# Mutating a minibinder against a halobacterial thioredoxin domain-containing protein

The starting design was a helical, 64-residue minibinder against a thioredoxin domain-containing protein from Halobacteria.

Target sequence: MPLTTMEPNPVWSEGAYEDTVDVLAEHRDELVYKVWGGDWCKDCRSQLPDFGAALDAAEVPEENVVHHETEKEDDGSKTGPGVEEYGIEYIPTVVVERDGEEIARFVEDADVPIAVSLAEEIQAALD

Starting design: DSYRERLFREYVEELREKFPNFSQEFYEKIVRYLFENFDDPEDLEKYFYRYIKWLKYYYGEELR

The two are predicted to dock like this:
């Protein structure tokens, strides 16, 4: 089930992330983005729409973006597809894979947008 | 119209002061989007300033 928070932010500024979009576009057919989030999560609502807009601008194929709905248990732990396998403790978390191998990860928040953080890691990993 | 309307105008003005080279409509779109997604003033403040930090990182100089 697609995450509503991954619907592109309608206020996207095309000039805001141009260099980031170029990095994502260069590898659009090669990388898979696995996204753990939840529409109940404020950090997801504040960050994932901008990430969705960046992926859309880079024309990343929808089949290369995997959405994992994550639920919160009574004890605060997270559950959902792949949570144990990938060690997901905080959301949003985005894992970037190339040929099934993880090459980059964004966890919860940072001083820069998700797309920016990942593009820098992708560039470093694939140079 | 009350507290939220004043807060809306305050955030729009702050964007215009910090990033003066965009249109008034752009600033209003940003703040309207935040107000549509968050009701709590503490959430609005947190996420508004996160967006300002993001704009500064990439396009503060190019936004002129």
């Amino acid at each position: 089930m697609p995450l509503t928070t991954m619907e592109p932010n309608p206020v996207w500024s095309e000039g805001a992330y141009e260099d980031t979009v170029d990095v994502l576009a260069e590898h659009r057919d090669e990388l898979v983005y696995k996204v753990w989030g939840g529409d109940w999560c404020k950090d997801c609502r504040s960050q994932l729409p901008d990430f969705g807009a960046a992926l859309d601008a880079a024309e990343v194929p929808e089949e290369n973006v995997v959405h994992h709905e994550t639920e919160k248990e009574d004890d605060g732990s997270k559950t959902g597809p792949g949570v144990e396998e990938y060690g997901i403790e905080y959301i949003p978390t985005v894992v970037v894979e190339r040929d099934g191998e993880e090459i980059a990860r964004f966890v919860e928040d940072a001083d820069v947008p998700i797309a920016v953080s990942l593009a820098e890691e992708i560039q470093a990993a694939l140079d | 119209d009350s507290y939220r309307e004043r807060l809306f105008r305050e955030y729009v003005e702050e964007l215009r002061e910090k990033f003066p080279n965009f249109s008034q409509e752009f600033y209003e779109k940003i703040v309207r989007y935040l107000f549509e997604n968050f009701d709590d003033p503490e959430d609005l403040e947190k996420y508004f300033y996160r967006y300002i930090k993001w704009l500064k990182y990439y396009y503060g100089e190019e936004l002129r």

Nothing here was measured; every structure and outcome is a computed prediction.

Helix 3 of the binder supplied most of the contacts. Its D43, K46, Y47, R50 and K53 faced a polar patch that included target K42, D43, S46, D109 and D111. Further along, binder W54, Y57, Y58 and Y59 covered a more hydrophobic surface around target A16, Y17, V112, P113 and V116. Binder Y33, on helix 2, rested on target N9, P10 and V11.

1. The first mutant was F38Y+W54F+Y58L+G60P. Binder loop residue F38 had touched target R45 and S46, while G60 had no steady partner. W54 had met target Q47, D50, V112 and P113, and Y58 target A16, Y17 and V116. The binder ended up binding better in the prediction and became the running best. Y38 hydrogen-bonded to the target backbone at K42 and S46, F54 retained target V112 and P113, and L58 settled against target W12, A16 and Y17, pairing backbones with the last. The added hydroxyl and smaller side chains may have improved the fit, though their effects were not separated.

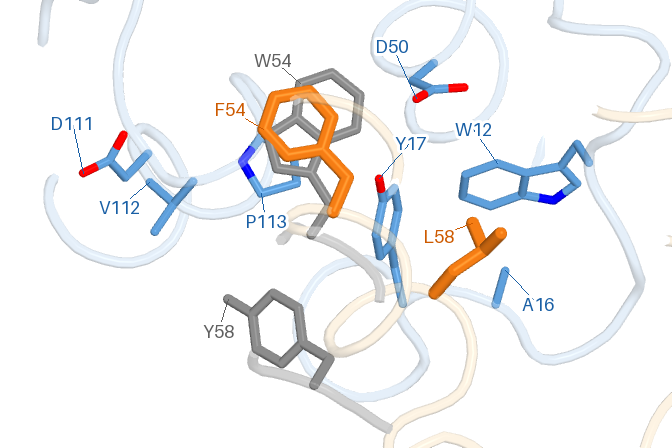
W54F+Y58L near target W12, Y17, V112 and P113, with old side chains gray, new ones orange and target residues blue. In every panel, a dashed line is a polar contact in that particular model; some don't hold up in repeat predictions, and the text doesn't count them.

2. F26M+R50F+F54R+Y57K replaced binder F26, which touched target V11; R50, which formed salt bridges with target D43 and D109; and two rings lying on target V112 and P113. Predicted affinity fell sharply, and the mutant was dropped. No reliable binding pose emerged. Placing charges on a hydrophobic surface while removing salt bridges was a likely cause.

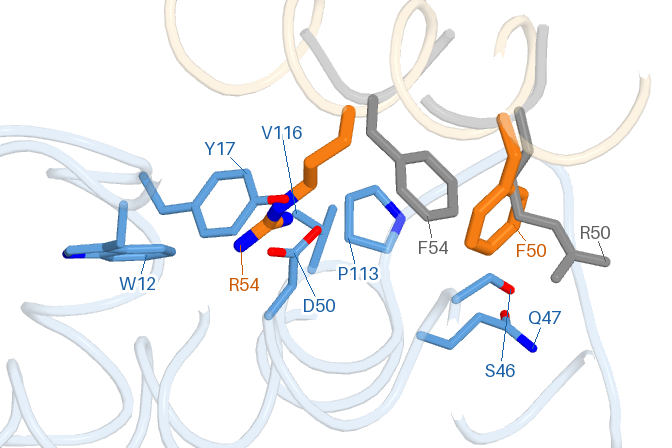
F54R+R50F laid onto the earlier design's pose, near target Q47, D50 and P113.

3. In K29R+Y51Q+K53R+F54Y, helix 2 residue K29 had contacted target P10 and V11, and Y51 had only grazed the target. K53 had paired with target D111, and F54 had covered target V112 and P113. Carrying these mutations, the binder was predicted to bind like the running best, which stayed in place. R53 additionally reached target D109 and A110, and Y54 hydrogen-bonded to target Q47. Packing lost by binder I30 and Y57 may have offset these gains.

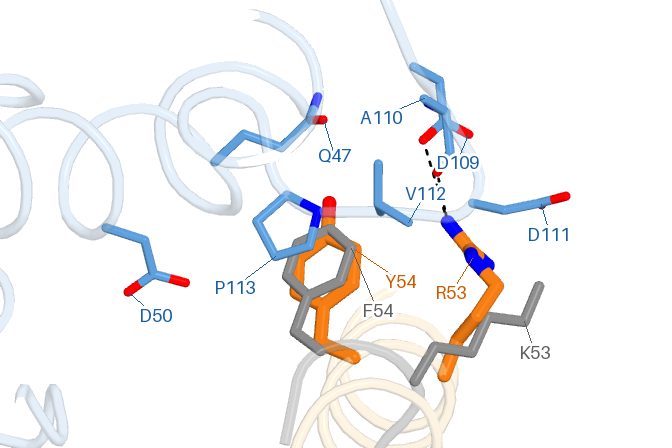
F54Y+K53R near target Q47, D109, A110 and D111.

4. F26I+K29I+Y57G+Y59L changed two binder residues lying on target V11, along with Y57, on target Y17, V112, P113 and V116, and Y59, which hydrogen-bonded to target S13. All told, this mutant was predicted to bind far more weakly and was discarded. It could not be placed with confidence. Glycine offers no side chain for packing and tends to destabilize helices, so it plausibly contributed.

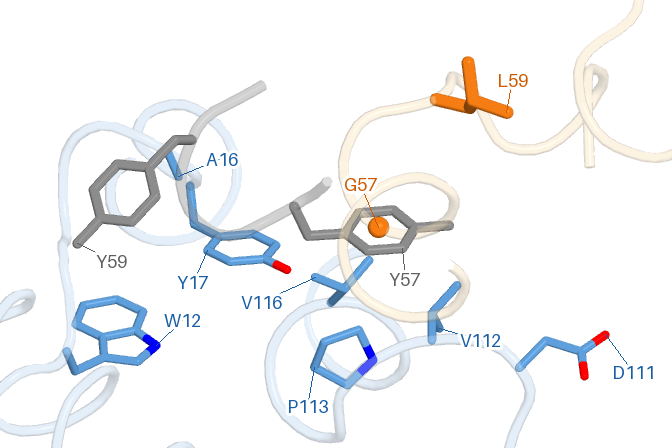
Y57G+Y59L near target A16, Y17, P113 and V116.

5. F19Y+K29R+N37L altered binder F19, a loop residue without steady target contact; K29, on target P10 and V11; and N37, whose helix 2 backbone bonded to target R45. The substitutions enhanced predicted affinity and were carried forward. R29 still touched target V11, and L37 kept the backbone bond. Elsewhere, binder F54, L58 and Y59 gained contacts with target D111, S13 and V11 respectively, while binder R50 and K53 lost some. The benefit may have come indirectly, through a shift in seating.

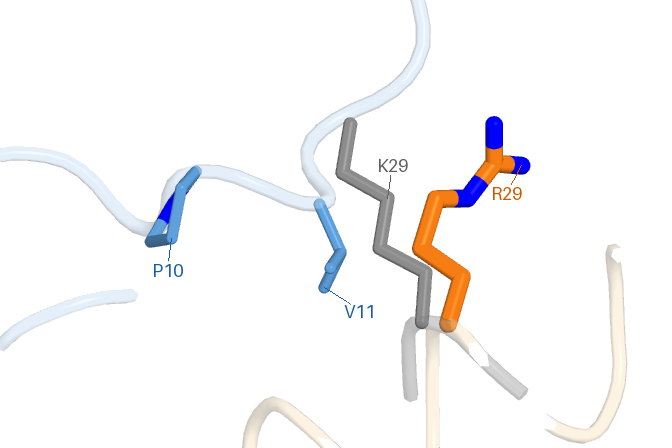
K29R near target P10 and V11.

6. Y38F+L58Y restored two starting residues. Binder Y38 had bonded to the target backbone at K42 and S46, and L58 had nestled against target W12 and Y17. The binder ended up with worse predicted binding, so neither reversal was kept. F38 still packed but made no hydrogen bonds. Y58 reached target D50 and P113 and took over a backbone bond to target Y17 from binder Y57. Losing the hydroxyl at 38, the leucine's packing, or both could explain the decline.

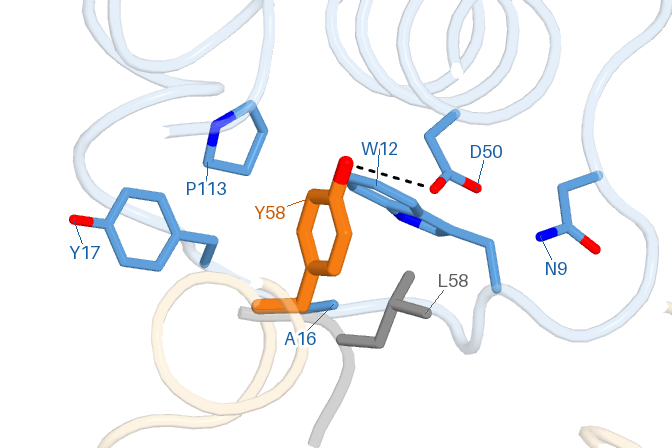
L58Y near target W12, Y17, D50 and P113.

7. Y3F+L55M+K56E changed residues in binder helices 1 and 3 that had no lasting target contact. With these mutations, affinity was expected to decrease, and the running best stood. The new side chains found no partners either. Binder K46 and R50 gained contacts, but losses included Y57's backbone bond to target Y17 and I30's packing against target V11. The cause was presumably indirect and remained unclear.

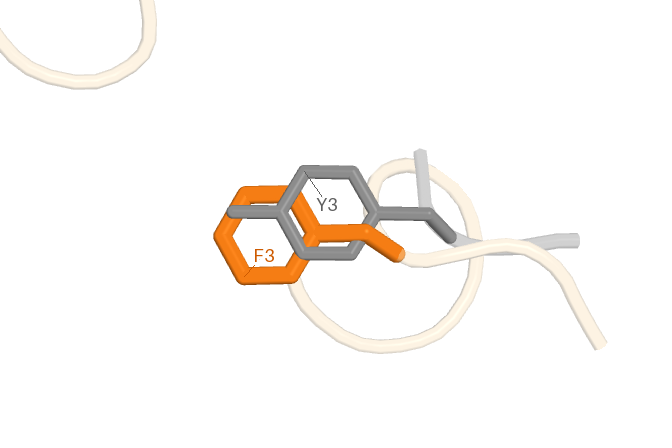
Y3F, with the old binder laid onto the new pose and no target residue close enough to draw.

8. In Y33M+L37Y+D43L+Y47E, binder Y33 had covered target N9 to V11, and L37 had bonded to target R45. Binder D43 had formed a salt bridge with target K42, and Y47 a hydrogen bond with target D43. Carrying this set, the binder was predicted to bind far worse and was set aside. Modelling gave no dependable pose. Leucine cannot form a salt bridge, and a glutamate beside target D43 would probably be repelled.

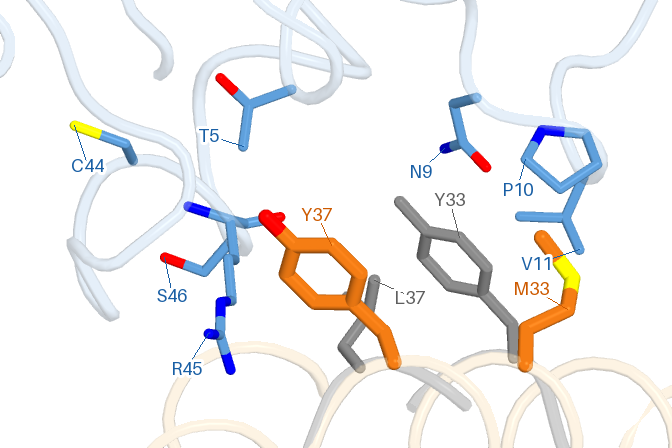
Y33M+L37Y laid onto the earlier design's pose, near target N9, P10, V11 and R45.

9. K18R+E45R changed positions in binder helices 1 and 3, neither in steady contact with the target. Overall, the mutant was predicted to bind more strongly and became the running best. Neither arginine engaged the target, so the contacts did not explain the gain. A more positive binder might suit this acidic target at long range.

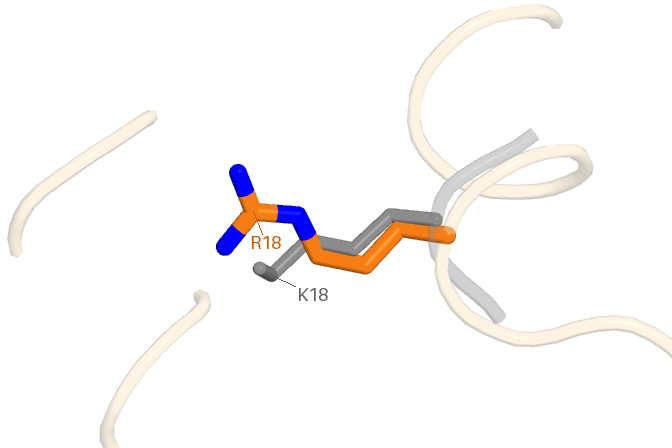
K18R, with no target residue close enough to draw.

10. R29E+Y38F reversed the charge of binder R29, then touching target V11 and bonded to the target backbone at P10, and removed Y38's hydroxyl beside target K42 and S46. The pair greatly reduced predicted affinity and was rejected. E29 only brushed target V11, F38 made no hydrogen bonds, and binder Y57 lost its backbone bond to target Y17. This second decline with Y38F suggested that the hydroxyl mattered, although that mutation was not tested alone.

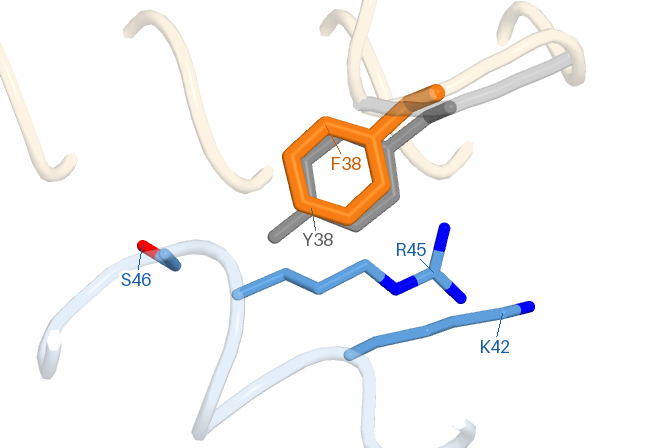
Y38F near target K42, R45 and S46.

11. F22M+E36Q altered a loop residue and a helix 2 residue of the binder, both without stable target partners. The binder ended up binding better in the model, and both mutations were kept. Neither new side chain held the target, but binder P60 now lay against target G15. A subtle repositioning, or the removal of another negative charge, may have helped.

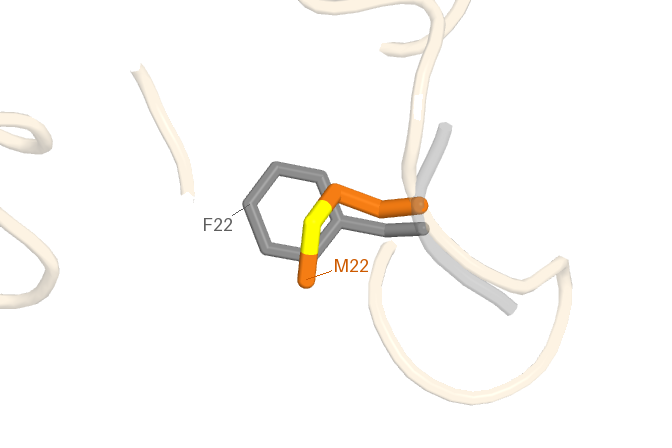
F22M, with no target residue close enough to draw.

12. R29M+I30E+Y33V+D43M changed the face of binder helix 2 that met target N9 to V11, where R29 now made only glancing contact. It also replaced the salt-bridge partner of target K42. Affinity was expected to drop steeply, and the mutant was not retained. Its position on the target was uncertain. A charge beside the target's hydrophobic V11, the missing ring and the lost ion pair were all plausible causes.

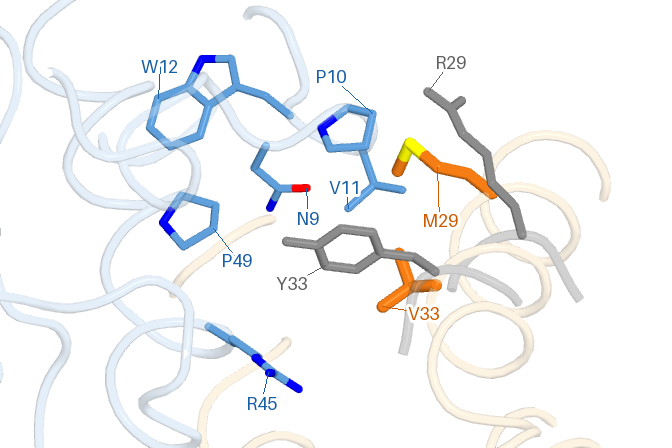
Y33V+R29M laid onto the earlier design's pose, near target N9, P10 and V11.

13. F54V+Y59E replaced binder F54, which lay across target D111, V112 and P113, and Y59, which touched target S13 and bonded to the target backbone at V11. Carrying both, the binder was predicted to bind far worse than the running best and was dropped. V54 no longer reached target D111, and E59 bonded to target S13 instead. Binder Y57, L58 and P60 each lost a contact, suggesting that this whole segment had loosened.

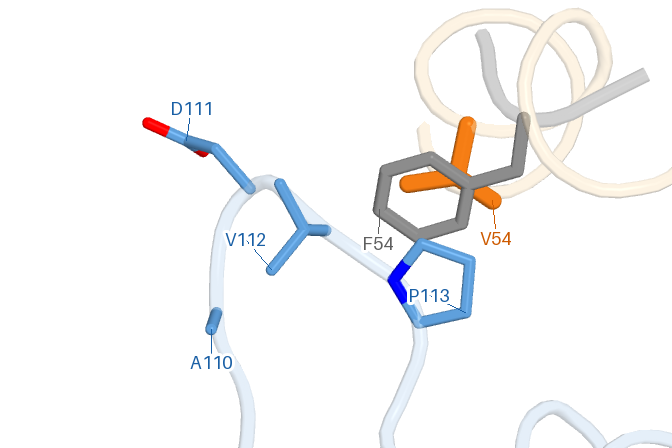
F54V near target D111, V112 and P113.

14. F54M+P60R exchanged the same phenylalanine, together with the binder's loop proline on target G15. All told, the mutant was predicted to bind much more weakly and was discarded. M54 touched the same target residues as F54, but R60 found no steady partner, and binder Y57 lost its backbone bond to target Y17. Two flexible side chains may have supported this segment less well than the rigid rings.

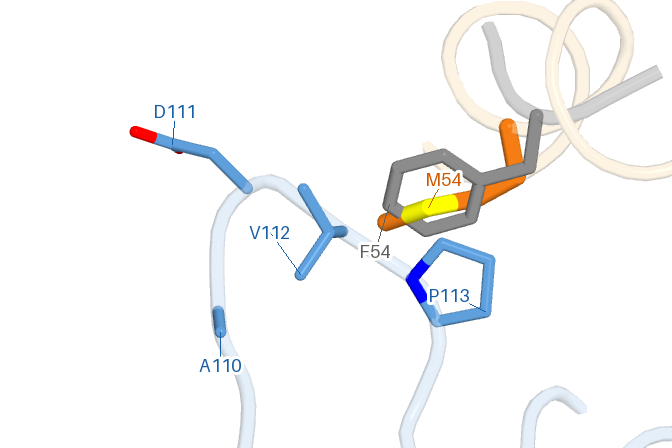
F54M near target D111, V112 and P113.

15. L58A+Y59L shortened binder L58, which packed against target W12 and Y17, and replaced Y59, which contacted target V11 and S13. The substitutions sharply reduced computed affinity and were not kept. A58 touched only target Y17, L59 had no steady contact, and binder Y51 let go of target D50. The smaller side chains probably left this target loop poorly covered.

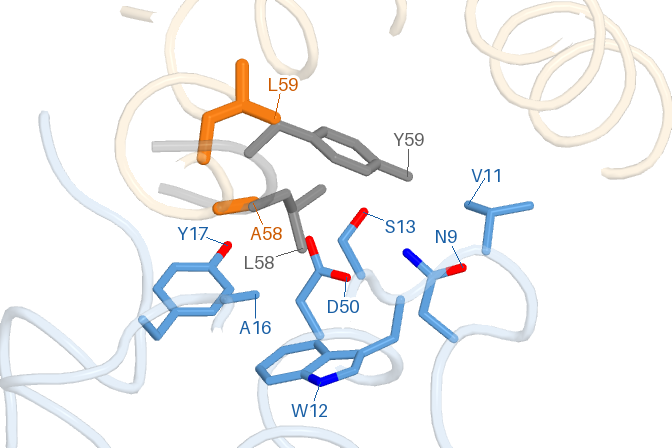
L58A+Y59L near target V11, W12, S13 and Y17.

16. R29L+Y33W+D43E+R50Y changed binder R29 and Y33, beside target P10 and V11; binder D43, paired with target K42; and R50, paired with target D43 and D109. The binder ended up with worse predicted binding, leaving the running best unchanged. L29 rested on target V11, W33 added a hydrogen bond to target N9 and contact with target P49, and E43 kept the salt bridge. Y50 hydrogen-bonded to target Q47 and A110, but losing arginine's salt bridges may have outweighed these additions.

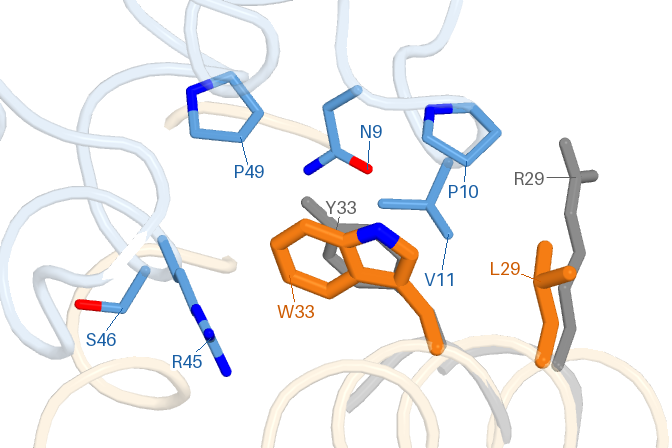
Y33W+R29L near target N9, P10, V11 and P49.

The best design overall was mutant 11, which had accumulated K18R+F19Y+F22M+K29R+E36Q+N37L+F38Y+E45R+W54F+Y58L+G60P. It was predicted to bind far better than the start, and its interface was modelled with confidence.

Final design: DSYRERLFREYVEELRERYPNMSQEFYERIVRYLFQLYDDPEDLRKYFYRYIKFLKYLYPEELR

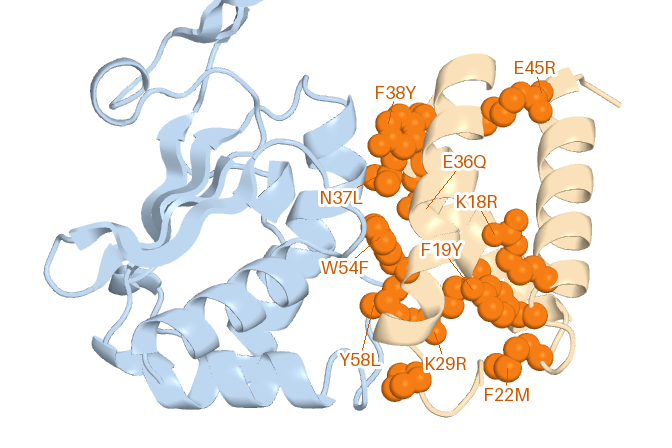
The whole final complex, with the target pale blue, the binder pale orange and side chains that differ from the start as orange spheres.

Because mutations always came in groups, preferences at single positions remain inferences. On the hydrophobic part of the target, the predictions favored an aromatic ring at binder 54 against target V112 and P113, with phenylalanine retained and tyrosine apparently tolerated. They also favored binder Y57, L58, Y59 and P60 along the target loop from V11 to Y17. Loss of the backbone bond between binder Y57 and target Y17 repeatedly accompanied weaker predicted binding.

On the polar part, the predictions favored complementary partners: an acid at binder 43 for target K42, and binder R50 for target D43 and D109. Tyrosines combined packing with hydrogen bonds, binder Y38 to the target backbone at K42 and S46, Y47 to target D43, and Y51 to target N9 and D50. On helix 2, binder I30 and Y33 provided hydrophobic cover for target V11.

The predictions disfavored sets that shrank these packing residues, put charges on the hydrophobic surfaces or removed R50. Every mutant that added an acidic residue fared worse, while both that removed one outside the interface fared better, hinting that this target prefers a less negative binder.